Biochemist: This site mixes greasy side chains with lysines, glutamate and asparagines, so a binder has to cover hydrophobic surface while accommodating groups that prefer water. The target is a response regulatory domain-containing protein from Planctomycetota.

Its sequence is MENKKILLADDENNIVQVMAAKLRNNGFEVLTAEDSPEAYNLYCNQKPDAIVIDYELIEQLGKKAETIDVPMIILTTKDVKLKKNFTERLNKPFSPKELLTYVENVLTVSASK

The starting minibinder, 83 residues long, is NFYAGMTPRDRRLYRRVERAMDAVDRSFIRMRERGEAGKPLTPRQREQARLYVRLMESLDGGRVVDANYDTVAEIVRQLRALE

Predicted starting complex, target first:
Amino acid sequence: MENKKILLADDENNIVQVMAAKLRNNGFEVLTAEDSPEAYNLYCNQKPDAIVIDYELIEQLGKKAETIDVPMIILTTKDVKLKKNFTERLNKPFSPKELLTYVENVLTVSASK
Amino acid sequence: NFYAGMTPRDRRLYRRVERAMDAVDRSFIRMRERGEAGKPLTPRQREQARLYVRLMESLDGGRVVDANYDTVAEIVRQLRALE
Repeated sequence: MENKKILLADDENNIVQVMAAKLRNNGFEVLTAEDSPEAYNLYCNQKPDAIVIDYELIEQLGKKAETIDVPMIILTTKDVKLKKNFTERLNKPFSPKELLTYVENVLTVSASK
Repeated sequence: NFYAGMTPRDRRLYRRVERAMDAVDRSFIRMRERGEAGKPLTPRQREQARLYVRLMESLDGGRVVDANYDTVAEIVRQLRALE
């Protein structure tokens, strides 16, 4: 999983920085976005291996979210039904350690194809 | 083994790092709750987040080593003071 590129999208900067620091310390390259247009632009232009994105930001993408073809972890409070392949739900509240475990898992499952 | 790569002195500091990280992990949950409520982080929480980032950036492959010992020890002391 070393050298994998993760896109983290969340509108709370301090929270994003803590999550990014945890992942970077564990060998990931991390891109950060604070809003939906920035997140989608980075997805298109930087081709991350996985996306970690707040539910409100992915919801704002609307139809564009349907075009995303990499594993996604949706950060949500609960009760969100996800039907897209390779999409995981991480319920809030969670720790940076739990996020790391989810990222490692989705990249392992994706690699099996 | 991860711990076998550290001296006994460095392992002792690293155990303090682990405890500090666990405390920030618990605080991160409260930080997320405030963000969901539309509230900014408190000054204490902002400092915890900043020090956590500095701590992660200071470790060498996740380890305490001679080159980072004093910096890591100081960050851990500051994080503990915020608990």

Structural biologist: Every structure and outcome here is a computed prediction, with no bench measurement behind it. The binder meets the site with its first two helices and the loop between them. Each round mutates the best binder so far, which we call the reference.

Biochemist: Round one changes F to Y at position 28 and I to E at position 29, in helix 1. F28 lies against target I15, V18, M19 and F94 through P96, and I29 against P93. Is the variant predicted to bind more strongly than the start?

Structural biologist: No, far more weakly, and the model cannot place it reliably. Adding a hydroxyl and a charge beside hydrophobic surface may be costly, though their effects cannot be separated. The start remains the reference.

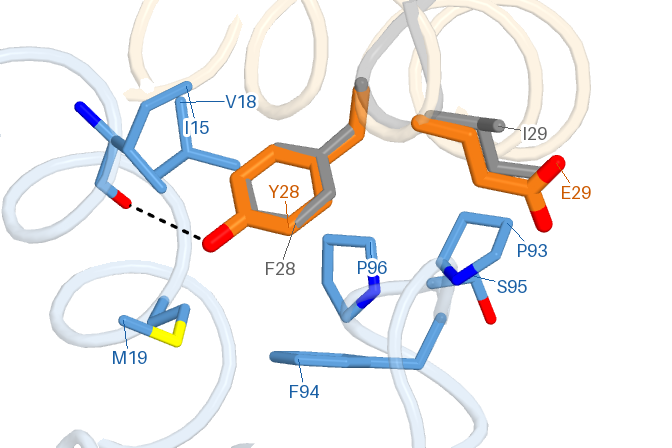
F to Y at position 28 and I to E at position 29 near target V18, P93 and F94, with old side chains gray, new ones orange and target residues blue. Dashes in these pictures mark polar contacts in a single prediction; the text follows the consensus of the predictions, so the two can differ.

Biochemist: M31 in helix 1 touches target I15. With M to F at position 31, would you expect a stronger or weaker binder?

Structural biologist: Weaker, as modelled, so methionine stays. No dependable pose emerges; perhaps a rigid ring fits less easily than a flexible chain.

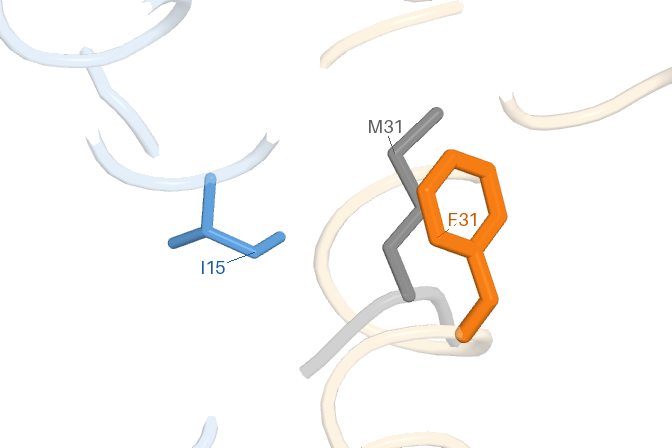
M to F at position 31, overlaid on the earlier pose beside target I15.

Biochemist: Would I to M at position 29, where isoleucine meets target P93, be preferred over the reference?

Structural biologist: No, neither is predicted to bind better, so I29 stays. Methionine keeps target P93 and reaches F94, while binder V53 loses target A21. Those changes may offset each other.

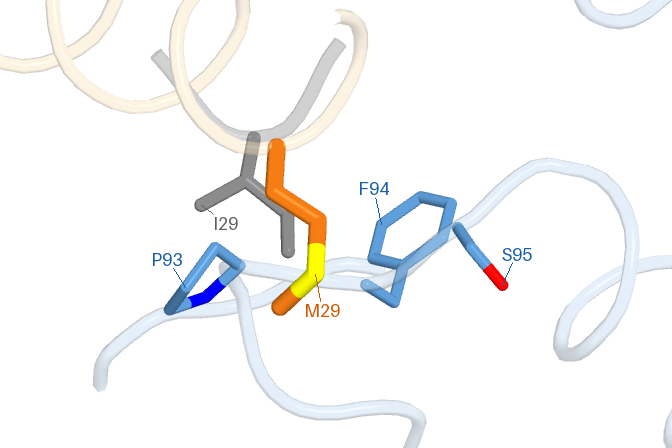
I to M at position 29, with target P93, F94 and S95.

Biochemist: F2, in the binder's opening loop, has no lasting target contact. Gain, loss or no change from F to R at position 2?

Structural biologist: A predicted gain, and the new reference. Arginine hydrogen-bonds to target N26 and the backbone of N25. Its long reach and hydrogen-bond donors probably suit this polar edge, where phenylalanine has little to offer.

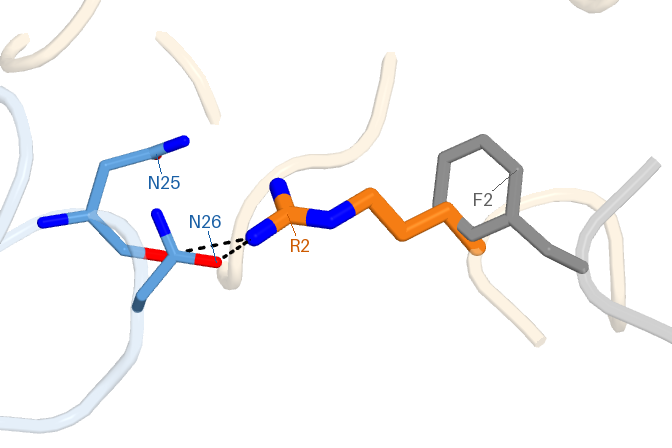
F to R at position 2, with target N25 and N26.

Biochemist: R32 in helix 1 forms salt bridges with target D10 and D54, and touches I15 and the similarly charged K92. How does R to H at position 32 alter recognition?

Structural biologist: Predicted recognition improves, and H32 is carried forward. Histidine gives up the salt bridges but rests against target I15, K92, P93 and F94. In this pose, added packing and less repulsion from K92 may outweigh the lost charge pairs.

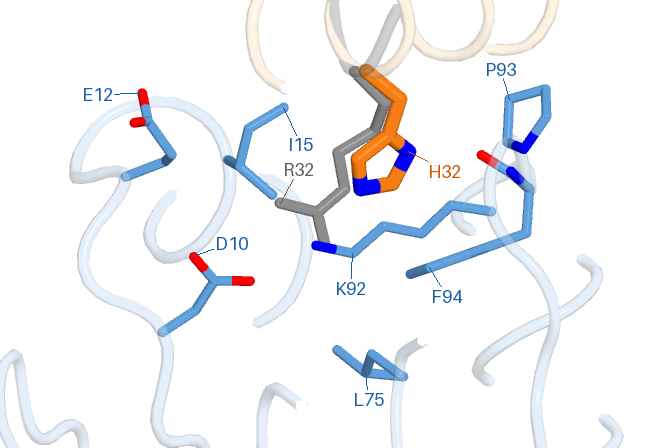
R to H at position 32, with target D10, I15, K92, P93 and F94.

Biochemist: Take R to S at position 2, H to F at position 32 and Y to I at position 52. R2 bonds to target N26, H32 has the contacts just described, and Y52 in helix 2 touches target V18. Would ordering this give me a better binder?

Structural biologist: No, the prediction is a much worse one, with no trustworthy pose, so the reference stands. Serine may be too short to reach, phenylalanine lacks histidine's polarity, and isoleucine removes a broad ring. Any of these could matter.

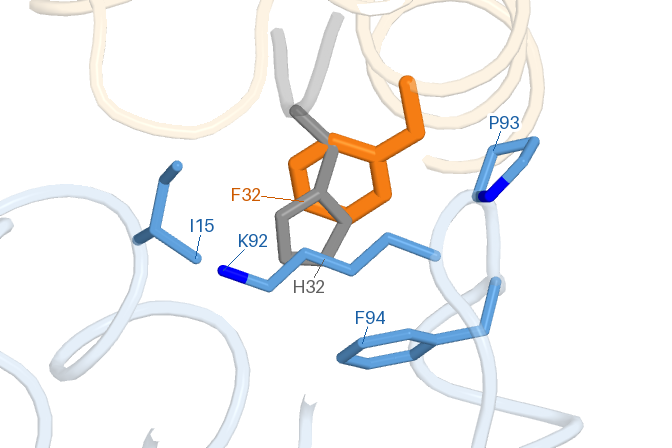
H to F at position 32, with target I15, K92, P93 and F94.

Biochemist: Next come D to W at position 25, E to S at position 36 and Y to I at position 52. D25 in helix 1 touches target P96, and Y52 touches target V18. Loop residue E36 meets target T77 and pairs with K92. Is this stronger than the reference?

Structural biologist: No, it is predicted to be far weaker and is dropped. Its placement is uncertain. Tryptophan's bulk, the removed salt bridge and the missing tyrosine ring are all plausible causes.

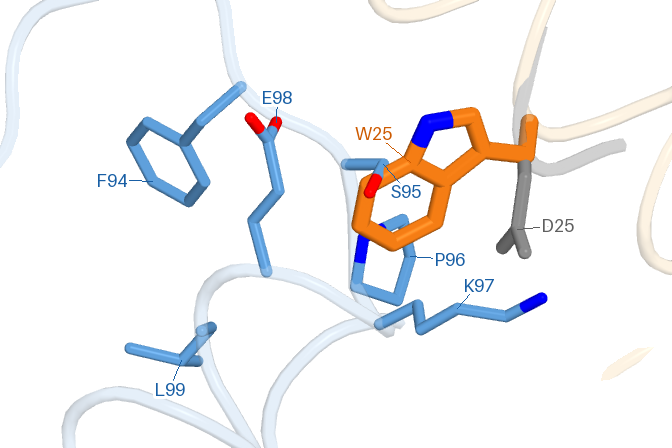
D to W at position 25, overlaid on the earlier pose near target F94 through L99.

Biochemist: M31 now only grazes target I15. With M to R at position 31, would you call the binder stronger or weaker?

Structural biologist: Much weaker in the prediction, so M31 stays. Arginine finds no steady partner. Binder H32 loses target I15 and F94, and binder E33 loses target P93, although binder Y52 gains target P96. With these neighbours, the new charge seems to unsettle the packing of helix 1.

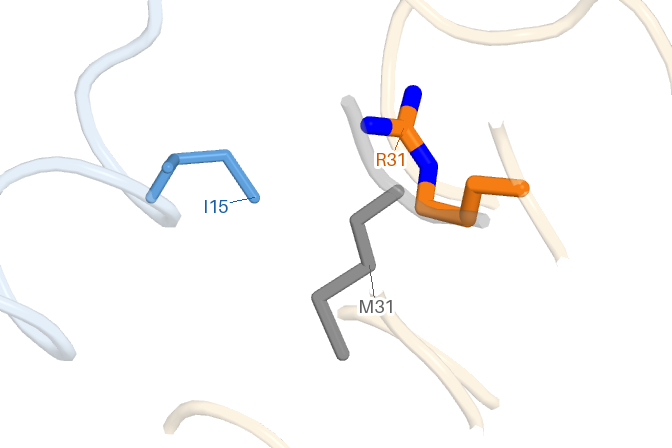
M to R at position 31 near target I15, with the old binder overlaid on the new pose.

Biochemist: Consider D to F at position 22, E to L at position 33 and L to Y at position 41. In helix 1, D22 has no regular partner and E33 touches target P93; loop residue L41 touches target N14. Would this variant be preferred?

Structural biologist: No, the reference is predicted to bind far better and is retained. F22 stays unengaged, L33 keeps target P93, and Y41 hydrogen-bonds to target E12 while touching N14 and I15. Binder M31 gains packing against target I15, and binder E36 loses its packing against target K92. These contacts do not explain so large a drop.

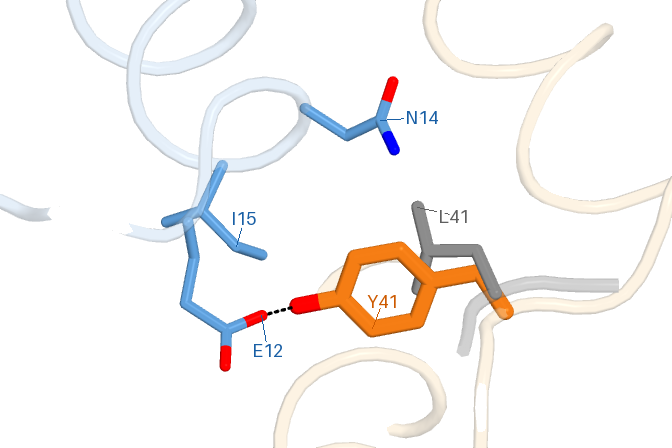
L to Y at position 41, with target E12, N14 and I15.

Biochemist: Gain, loss or no change from D to F at position 25 alone, replacing the aspartate against target P96?

Structural biologist: A large predicted loss, so D25 stays. There is no reliable pose to inspect, but together with the tryptophan variant, this suggests that a bulky aromatic is a poor substitute for a small polar group here.

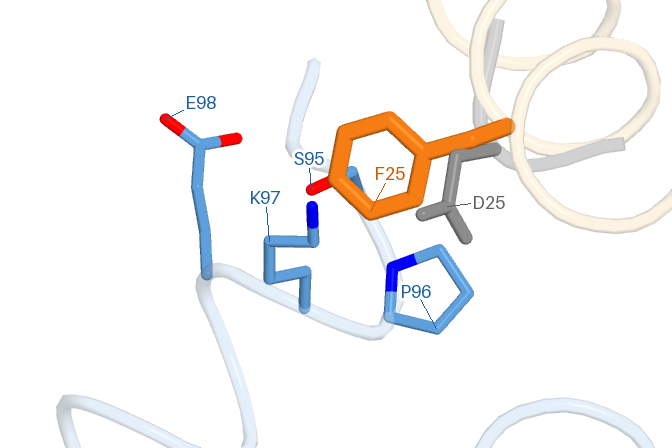
D to F at position 25, overlaid on the earlier pose near target S95 through E98.

Biochemist: V53 in helix 2 sits against target Q17 and A21. How does V to T at position 53 alter recognition?

Structural biologist: Modelled recognition worsens, and valine is kept. Threonine holds target A21 but loses Q17. The two side chains have similar shapes, so trading a methyl for a hydroxyl probably costs nonpolar packing.

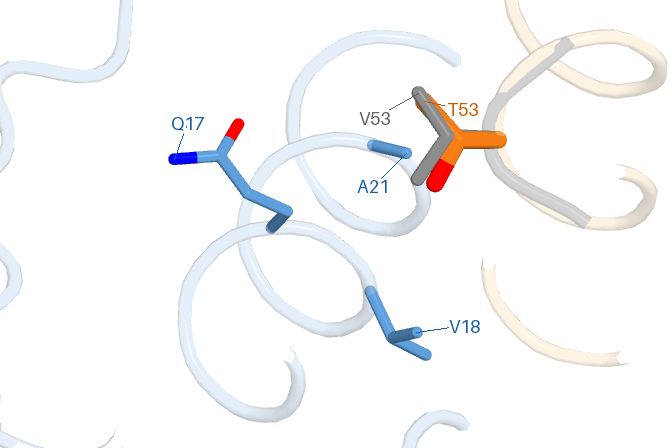
V to T at position 53, with target Q17, V18 and A21.

Biochemist: Now F to R at position 28 and I to S at position 29. F28 still covers its hydrophobic patch, and I29 lies along target P93 through S95. Would ordering this pair give me a better binder?

Structural biologist: No, expect a far worse one; the reference holds. The model settles on no convincing arrangement. As in round one, making both positions more polar probably undermines the hydrophobic centre of the interface.

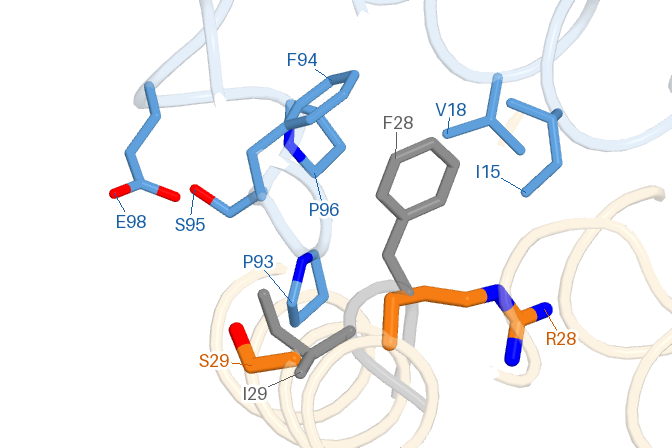
F to R at position 28 and I to S at position 29, overlaid on the earlier pose near target I15, V18 and P93 through P96.

Biochemist: This round has M to Q at position 21, in helix 1, and P to A at position 43, in helix 2. Neither original residue consistently contacts the target. Is the variant stronger?

Structural biologist: Yes, it is computed to be stronger, and both mutations are kept. Q21 just brushes target N25, while A43 has no steady contact, so the interface explains little. Effects on the binder's own helices are possible, but neither mutation can be credited alone.

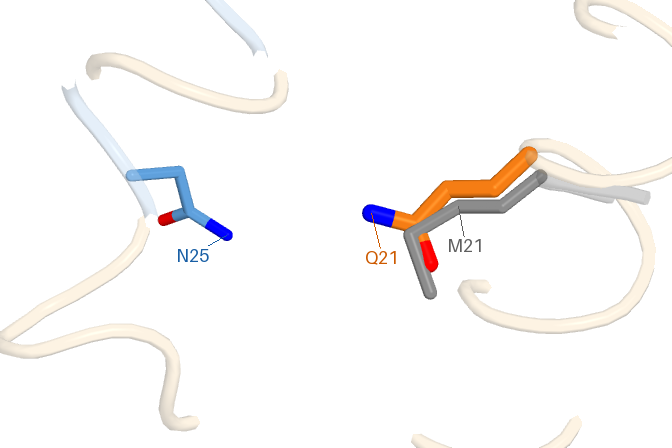
M to Q at position 21, with target N25.

Biochemist: Helix 1 now takes A to V at position 20, M to R at position 31 and H to R at position 32. A20 has no stable partner, M31 touches target I15, and H32 touches target I15 and K92 through F94. Stronger or weaker?

Structural biologist: Stronger, by prediction, and all three enter the reference. V20 remains unengaged. Both arginines lie against target P93, and R32 also hydrogen-bonds to its backbone and forms a salt bridge with target E98. Binder D25 leaves target P96, touches K97, and hydrogen-bonds to S95 and the K97 backbone. Binder I29 loses target P93 and F94.

Earlier, R31 alone fares badly and histidine beats arginine at position 32. Here R32 has different partners than at the start, so the combination seems to permit a new polar network.

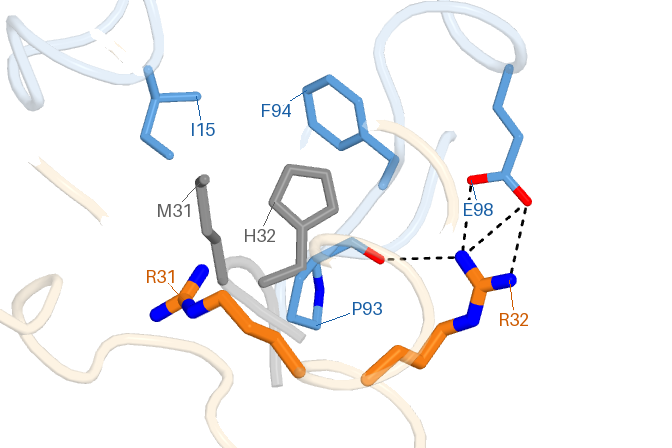
H to R at position 32 and M to R at position 31 near target P93 and E98, with the old binder overlaid on the new pose.

Biochemist: Then come D to E at position 25, F to L at position 28 and E to K at position 36. D25 bonds to target S95 and K97, F28 covers target V18, M19 and F94 through P96, and E36 skims target P93. Would this be preferred?

Structural biologist: No, the reference binds better in the model and stays. The pose shifts: E25 pairs with target K22 and touches P96, L28 only grazes target I15 and V18, and K36 has no steady partner. Binder R32 loses target P93 and E98. A longer acid and a smaller hydrophobe may pull the helix out of register, though the charge reversal could contribute.

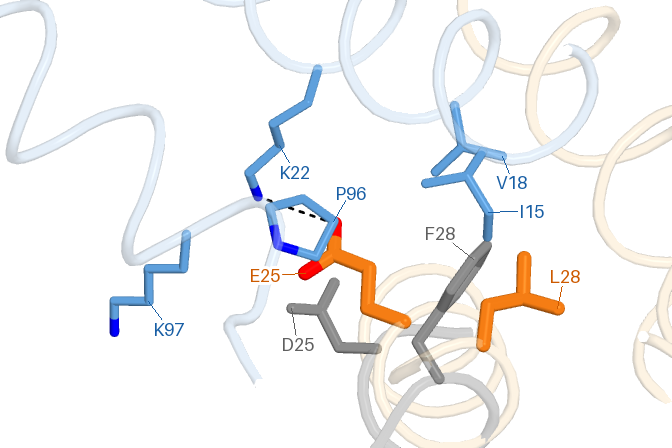
F to L at position 28 and D to E at position 25 near target V18, K22 and P96, with the old binder overlaid on the new pose.

Biochemist: What about D to Y at position 25, G to H at position 38 and A to Y at position 49? D25 has those same hydrogen bonds, loop residue G38 brushes target T77, and A49 in helix 2 lightly meets target N14 and V18. Gain, loss or no change?

Structural biologist: A large computed loss, with no credible pose, so none is kept. All three add bulk and may crowd the interface. The result fits the other aromatics at position 25 without isolating that mutation.

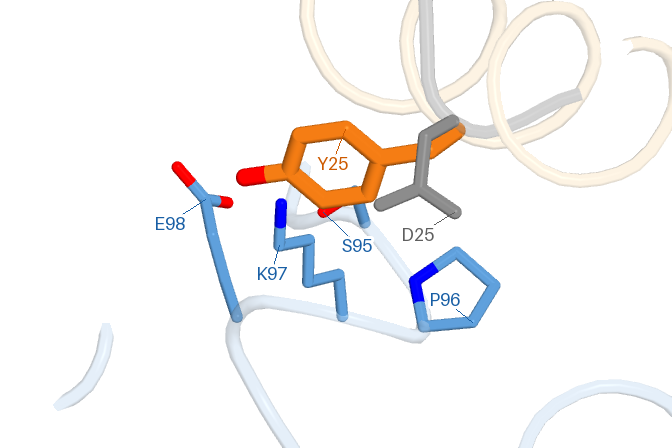
D to Y at position 25, overlaid on the earlier pose near target S95 through E98.

Biochemist: A67 in helix 3 makes no sustained target contact. How does A to E at position 67 alter recognition?

Structural biologist: Predicted recognition is essentially unchanged, and alanine stays. Glutamate also finds no partner, probably because it lies away from the site. Binder R46 loses target N14 at no evident cost.

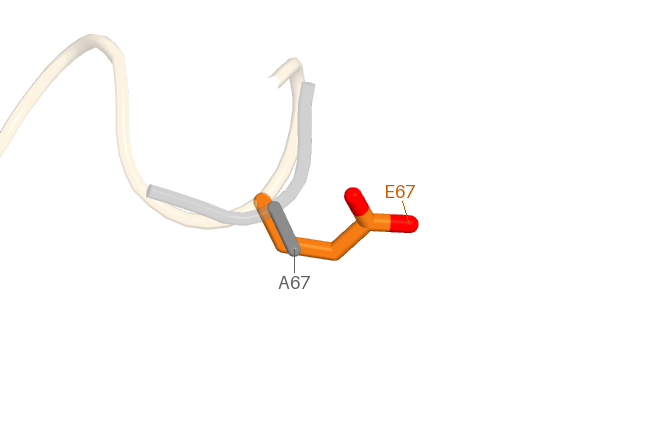
A to E at position 67, with no target residue near enough to draw.

Biochemist: Which design comes out best overall?

Structural biologist: The one from round fourteen, predicted to bind far better than the start, with a confidently modelled interface. It carries R2, V20, Q21, R31 and A43, with position 32 back to arginine.

Its sequence is NRYAGMTPRDRRLYRRVERVQDAVDRSFIRRRERGEAGKPLTARQREQARLYVRLMESLDGGRVVDANYDTVAEIVRQLRALE

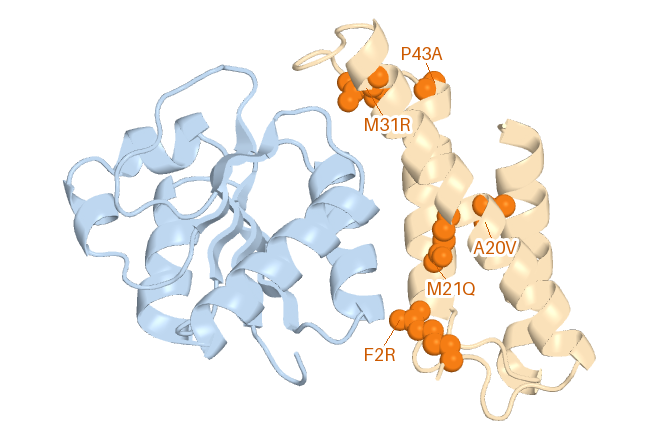
The final complex, with the target pale blue, the binder pale orange and side chains that differ from the start as orange spheres.

Biochemist: So what does this target want from a binder?

Structural biologist: The predictions favor a hydrophobic centre with polar partners around it. Binder F28 covers target V18, M19 and F94 through P96, with isoleucine or methionine beside it at position 29. In helix 2, Y52 and nonpolar V53 extend that cover around target V18. The case for F28 and Y52 rests on their contacts and on combined mutations.

At the edges, the predictions favor a short aspartate at position 25 for target S95 and the K97 backbone, and arginine at position 2 for the surface around target N25. Position 32 depends on context: histidine is preferred alongside M31, while arginine reaches target P93 and E98 in the company of binder V20 and R31.

They disfavor aromatics at position 25, phenylalanine or an unaccompanied change to arginine at 31, threonine at 53, and polar replacements at 28 and 29 together.